Recognition of a HEPN domain-containing protein by a nanobody

A protein surface rich in acidic side chains poses a problem for any binder. Carboxylates are well solvated, and covering them costs energy that must be recovered through hydrogen bonds, ion pairs or nearby nonpolar packing. The target here, a HEPN domain-containing protein from Euryarchaeota, presented such a surface along its helices and an adjoining loop. All structures and outcomes described were computed predictions, and none was measured in a laboratory.

Target sequence: MGDEEILMEKAVRKLEAARTLCEHGFYGDAVSRAYYAMFFAARALLSRRNIYPKTHRGLISQFGLKFVKNGGFQKEIFDILLRAYEDREEADYGILSEIDQKEAIIIIKGALKFVEECKTFR

Starting nanobody: EVQLVESGGGLVQPGGSLRLSCAASGFSISSGYMSWVRQAPGKGLEWIGRIGAYGFTRYNPSLQSLVTISRDNSKNTLYLQMNSLRAEDTATYYCARRLGPGDGEYYWGQGTTVTVSS

Residues are numbered sequentially along each chain, without an antibody numbering scheme. Each variant was made from, and compared with, the best design up to that point, called the parent sequence.

At the start, the binder's CDR2 lay against the target's helices, with R50 and R58 forming salt bridges and Y54 and F56 supplying aromatic surface. Its CDR3 residues R98 and Y106, with framework residues V37 and W47, met the target stretch from Y93 to S97.

The first variant combined S31→R, F56→G and R58→Y, and its predicted hold on the target was far looser. Glycine gave up the packing of F56 against target L82, R83 and E86, while R31 only grazed target R57. Y58 exchanged the salt bridge to target E90 for contacts with D100 and E103, and the pose shifted. Lost packing and lost charge pairing may both have contributed.

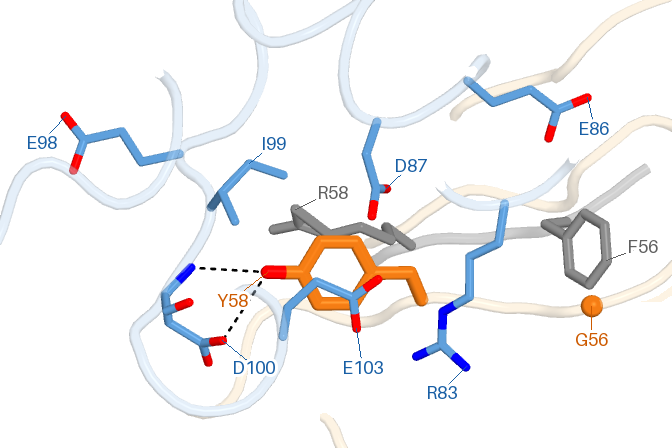
R58→Y and F56→G near target R83, E86, D100 and E103, with old side chains in gray, new ones in orange and target residues in blue. The close-ups each come from a single predicted structure, whose polar contacts are dashed; the text counts only contacts that most of the models share.

Modelling suggested that G52→A, Y54→H and R58→K left affinity much lower than before. No reliable pose emerged, so the new contacts were unknown. Y54 had lain against target R57, I60, L82, Y85 and E86, a patch that the smaller, more polar histidine might cover poorly, although the other mutations could also have been responsible.

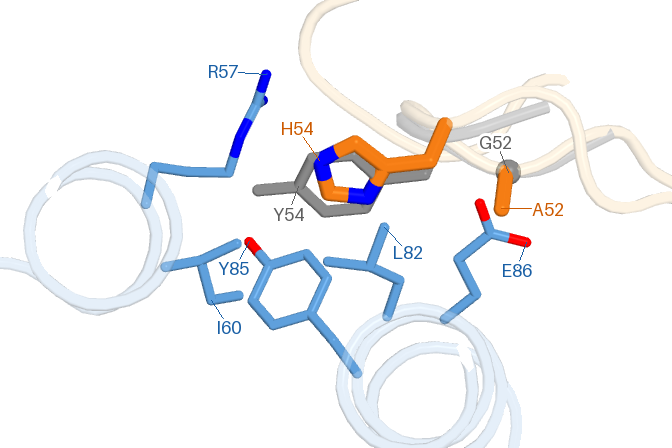
Y54→H and G52→A laid onto the parent's pose, beside target I60, L82, Y85 and E86.

The mutations R50→H, G55→N and G102→R sharply reduced predicted affinity. R50 had formed salt bridges with target E86, D87 and E90, whereas the shorter, largely neutral histidine merely brushed E90 and S97. N55 lost the backbone hydrogen bond that glycine had made to target E86, and R102 found no lasting partner. Adding positive charge in CDR3 evidently did not make up for these losses.

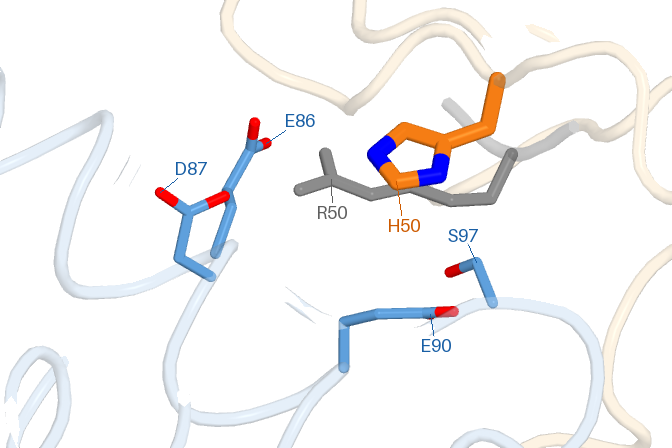
R50→H beside target E86, D87, E90 and S97.

Next to the parent sequence, the variant with G55→W, R98→F and Y106→T was predicted to bind far worse. It could not be placed with confidence. All three original residues had made hydrogen bonds, G55 to target E86 and the others to the backbone of target Y93, so two parts of the interface were probably disturbed together.

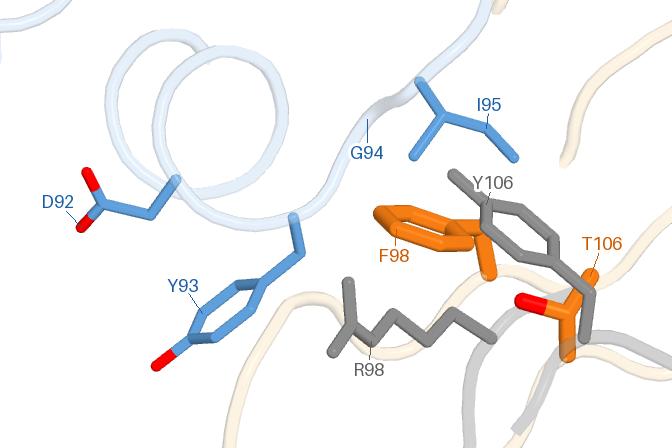
R98→F and Y106→T laid onto the parent's pose, near target D92, Y93, G94 and I95.

When the binder was modified through S30→M, G32→N and R98→Y, its computed affinity fell. Neither M30 nor N32 engaged the target steadily. Y98 still rested against target Y93 but lacked arginine's hydrogen bond to that residue's backbone, which suggested that packing alone was an incomplete substitute.

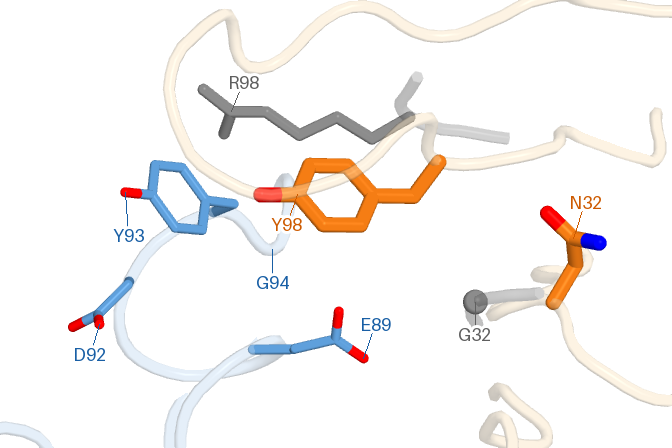
R98→Y and G32→N, with target E89, D92, Y93 and G94.

With A53→I, P101→D and G104→S, the modelled hold on the target became tighter. Where alanine had scarcely reached the surface, I53 packed against target R57 and Y85 and made a backbone hydrogen bond to E86. Two previously idle CDR3 positions also formed hydrogen bonds: S104 to the backbone of target Y93, and D101 to target Y85 and, through its own backbone, to the like-charged E89. Any of these could have helped, and all three mutations entered the parent sequence.

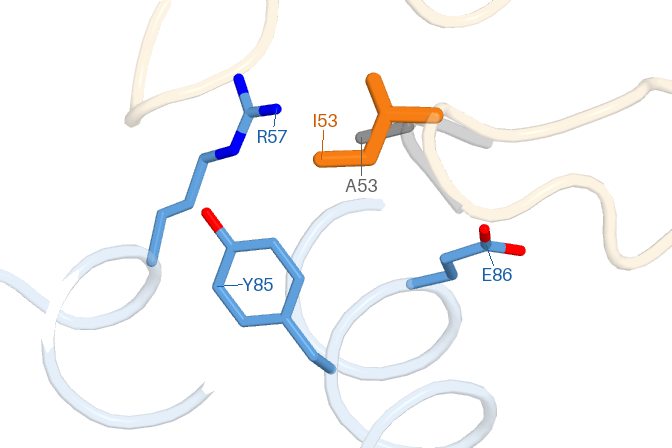
A53→I beside target R57, Y85 and E86.

The calculations suggested that D103→S left affinity about where it was. Aspartate and serine alike only skimmed target Y93, so the charge at this position appeared to matter little. The parent sequence was retained.

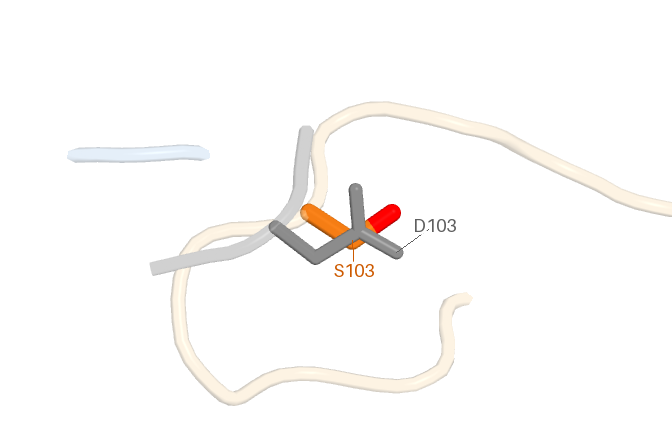
D103→S, with no target residue close enough to be drawn.

Together, Y33→H, R58→K and Y106→F greatly reduced predicted affinity, and no dependable pose was found. In the parent, Y33 had lain against target E86 and E89, R58 had paired with target E90 while hydrogen bonding to S97 and E98, and Y106 had bonded to the backbone of target I95. Although these exchanges look conservative, lysine lacks arginine's broad array of donors and phenylalanine lacks a hydroxyl. Their separate effects remained unresolved.

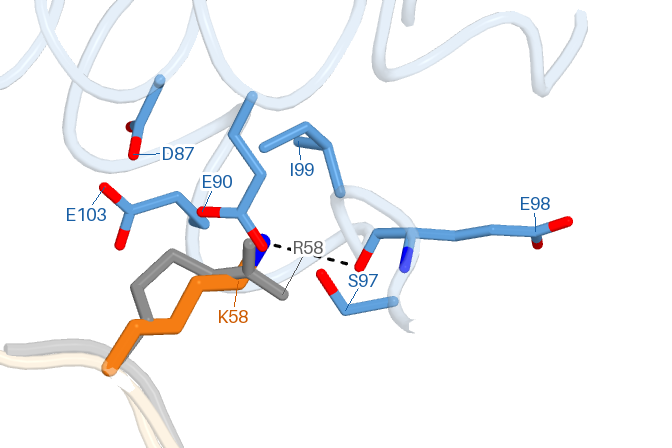
R58→K near target E90, S97, E98 and E103.

Compared with the parent sequence, the variant carrying Y54→F, D101→P and D103→S was expected to bind about equally well. F54 kept the packing against target I60, L82, Y85 and E86, along with the backbone hydrogen bond to E86, implying that the ring mattered more than its hydroxyl. Proline removed the hydrogen bonds of D101, which therefore seemed dispensable in this setting. These mutations were not carried forward.

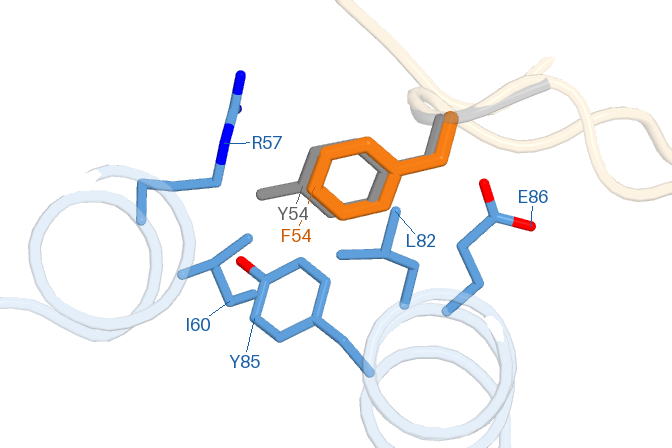
Y54→F among target R57, I60, L82, Y85 and E86.

The binder was next altered by G100→P, and its predicted affinity rose. Direct contacts explained little, since glycine had only grazed target E89 and proline only grazed R57 and E89. Elsewhere, binder Y33 gained a hydrogen bond to target E89 while binder R98 lost its salt bridge to it. Proline restricts the backbone and may have steadied CDR3 in a useful shape. This variant became the parent sequence.

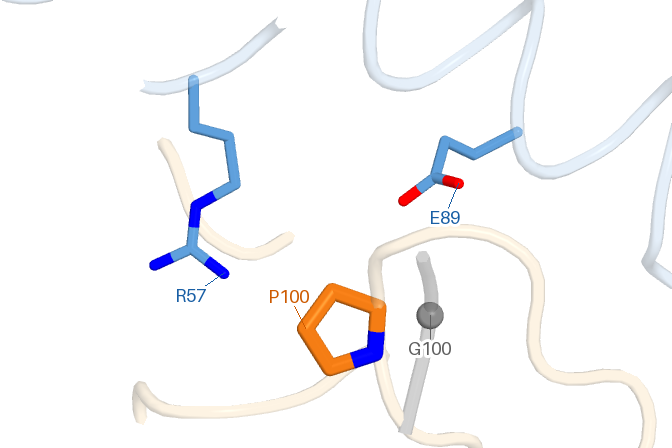
G100→P near target R57 and E89.

After G52→E, I53→L and Y54→M, the computed hold on the target was much looser. M54 preserved the contacts of tyrosine, but L53 lost the packing against target Y85 and the backbone bond to E86. E52 brought a carboxylate up against target E86, and binder R50 lost its salt bridges to target E86 and D87. Charge repulsion and the altered branching at position 53 were both plausible causes.

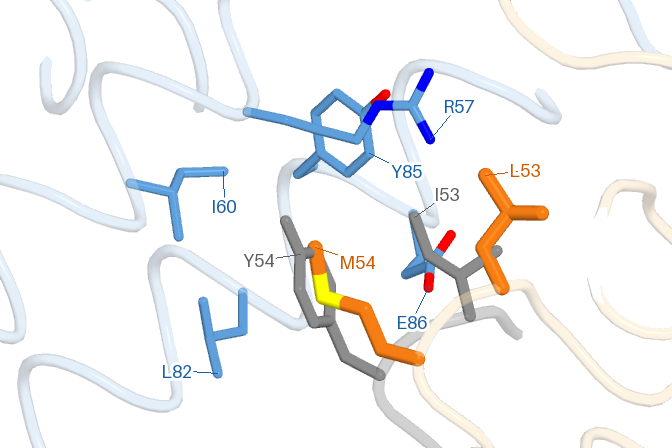
Y54→M and I53→L beside target R57, I60, L82, Y85 and E86.

Modelling indicated that R50→W, L99→E and D103→S left affinity higher than before. Tryptophan surrendered arginine's salt bridges, instead lying against target E86 and E90 and hydrogen bonding to S97. Binder R58 moved from target E90 toward R83, where it could pair with E86 and D87. E99 made no steady contact, and S103 remained peripheral. A broad indole can cover the methylene groups of glutamates, which might explain the contrast with the earlier histidine, but R50→W was never tested alone. All three mutations joined the parent sequence.

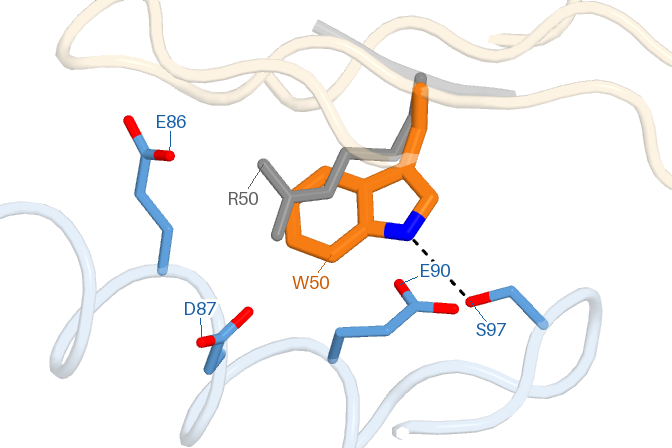
R50→W beside target E86, D87, E90 and S97.

The mutations F56→V, A96→V and S104→F strongly reduced predicted affinity. V56 still touched target R83 and E86 but no longer reached D79 or L82. F104 traded a hydrogen bond to the backbone of target Y93 for packing on that residue, and V96 met target L96. The added nonpolar contacts apparently could not offset what was lost, which included hydrogen bonds from binder Y33, G55 and R58.

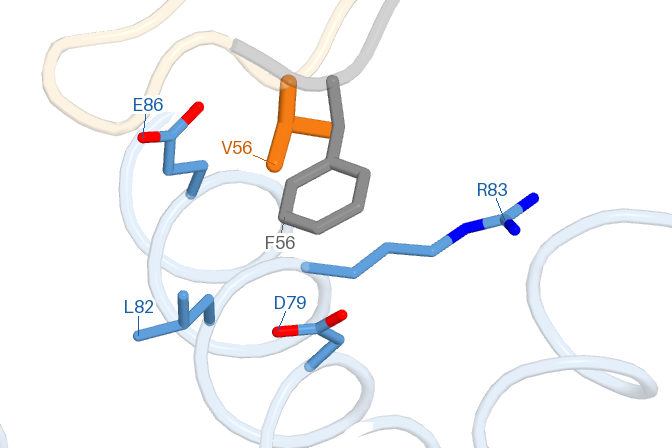
F56→V beside target D79, L82, R83 and E86.

Relative to the parent sequence, the Y33→K variant was predicted to bind far worse. Tyrosine had packed against target E86 and E89 and hydrogen bonded to E89. Lysine formed salt bridges with E89 and E90, while binder R58 lost its contacts with target R83 and its salt bridge to E86. Complementary charge was thus insufficient here, perhaps because the new ion pairs repaid neither their desolvation nor the loss of the ring.

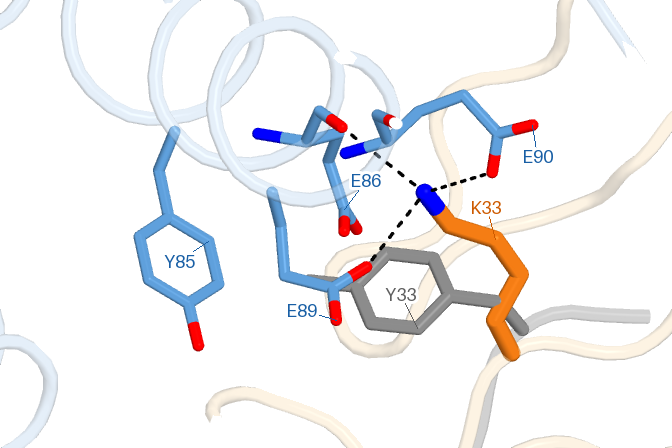
Y33→K near target Y85, E86, E89 and E90.

On modification by Y54→R, G55→R and G102→L, the binder's computed affinity fell steeply. R54 kept its backbone bond to target E86 but packed only against L82, and R55 made no lasting contact. The neighbouring binder residue I53 also came away from target R57 and Y85. L102 added packing against target Y93, seemingly too little to compensate for the loosened CDR2.

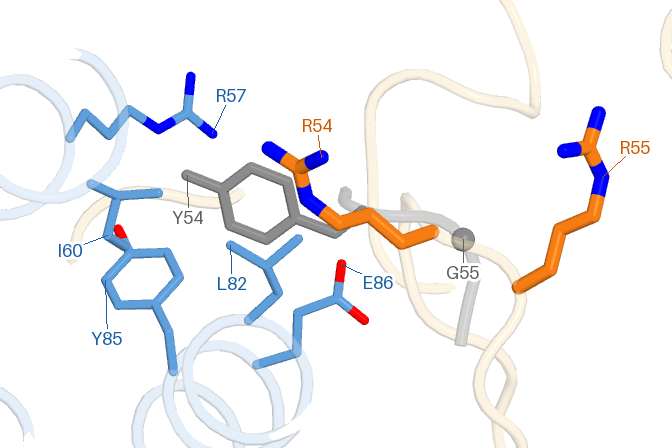
Y54→R and G55→R beside target R57, I60, L82, Y85 and E86.

With Y54→P, G55→M and F56→M, the predicted hold on the target was far weaker, and no pose could be trusted. The mutations removed both rings that had covered target L82 and its neighbours. Proline also lacks an amide hydrogen, and methionine has less backbone freedom than glycine, so the turn that bonded to target E86 may have been distorted.

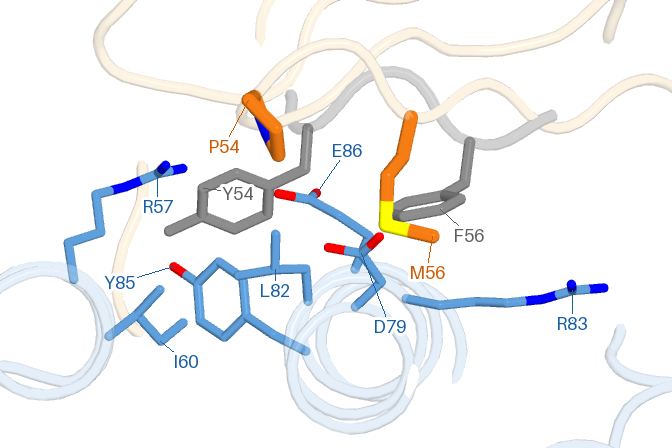
F56→M and Y54→P, with target I60, D79, L82, R83, Y85 and E86.

The calculations suggested that Y54→K alone left affinity much lower than before. Lysine abandoned target I60, Y85 and E86 and lay against D79 and L82, close to the like charge of target K75. Binder I53 lost its packing, and G55 its backbone hydrogen bond. Since phenylalanine and methionine had both preserved the local contacts, nonpolar bulk at position 54 probably helped to seat this turn.

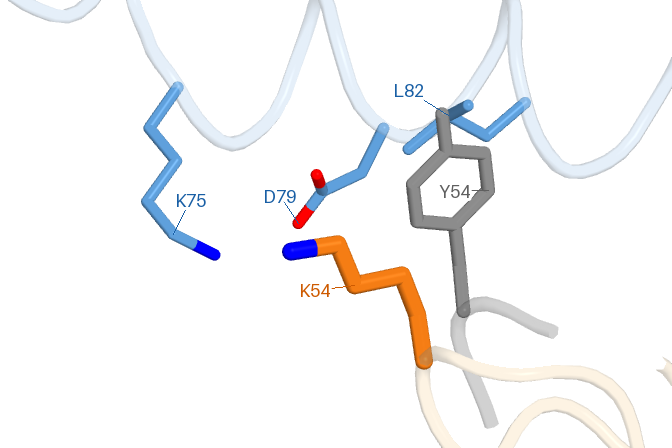
Y54→K near target K75, D79 and L82, with the parent binder laid onto the new pose.

The combination of I53→E, R98→V and Y106→F greatly reduced expected affinity and gave no reliable pose. Glutamate replaced a hydrophobic residue close to target E86, valine could not reproduce the salt bridge from R98 to target E90, and phenylalanine lacked the hydroxyl that had presumably bonded to the backbone of target I95. Each was a possible cause.

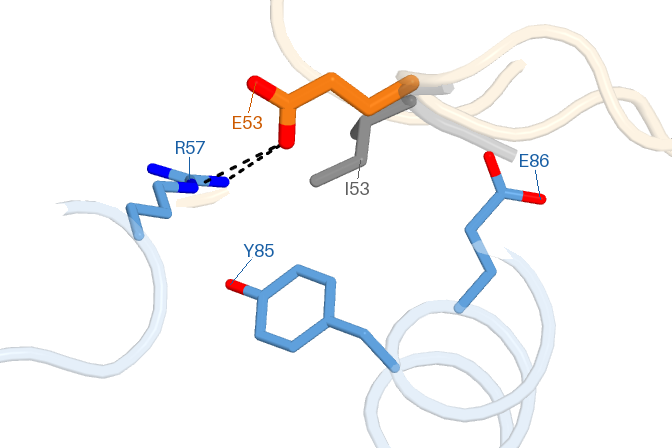
I53→E beside target R57, Y85 and E86.

The best design overall carried R50→W, A53→I, L99→E, G100→P, P101→D, D103→S and G104→S. It was predicted to bind far better than the starting nanobody, and its interface was modelled with confidence.

Final sequence: EVQLVESGGGLVQPGGSLRLSCAASGFSISSGYMSWVRQAPGKGLEWIGWIGIYGFTRYNPSLQSLVTISRDNSKNTLYLQMNSLRAEDTATYYCARREPDGSSEYYWGQGTTVTVSS

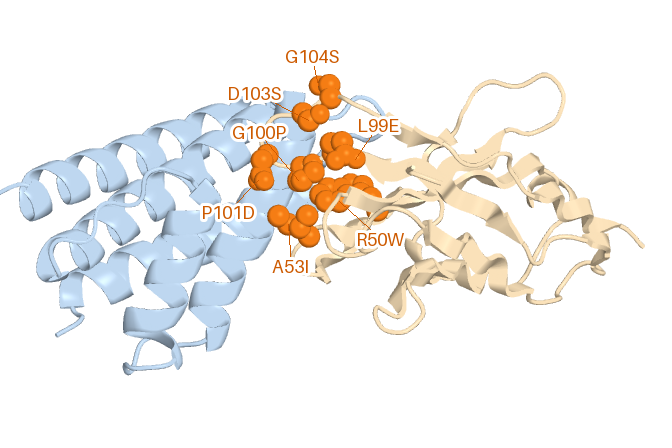
The final complex, with the target in pale blue, the binder in pale orange and side chains that differ from the start as orange spheres.

The predictions favored a binder that covered this acidic site with rings and well-placed hydrogen bonds. CDR2 carried much of the interface, with isoleucine at 53 against target R57 and Y85, tyrosine or phenylalanine at 54 over target I60, L82 and Y85, and phenylalanine at 56 across target D79, L82 and R83. The backbone of binder positions 53 to 55 bonded to target E86, and the preferred designs kept glycine at 52 and 55. Binder Y33 and W50 covered the target's glutamates, while arginines at 58 and 98 supplied countercharge. In CDR3, proline was favored at 100, and S104 and Y106 bonded to the target backbone at Y93 and I95, with framework W47 and W108 resting against target L96. Binder positions 101 and 103 appeared more tolerant.

The clearest changes to avoid were lysine in place of the ring at 33 or 54. Variants with several mutations also argued, less directly, against acidic residues at 52 or 53, small side chains at 56, and replacing either arginine. In these predictions, extra positive charge was no substitute for aromatic packing and backbone hydrogen bonds.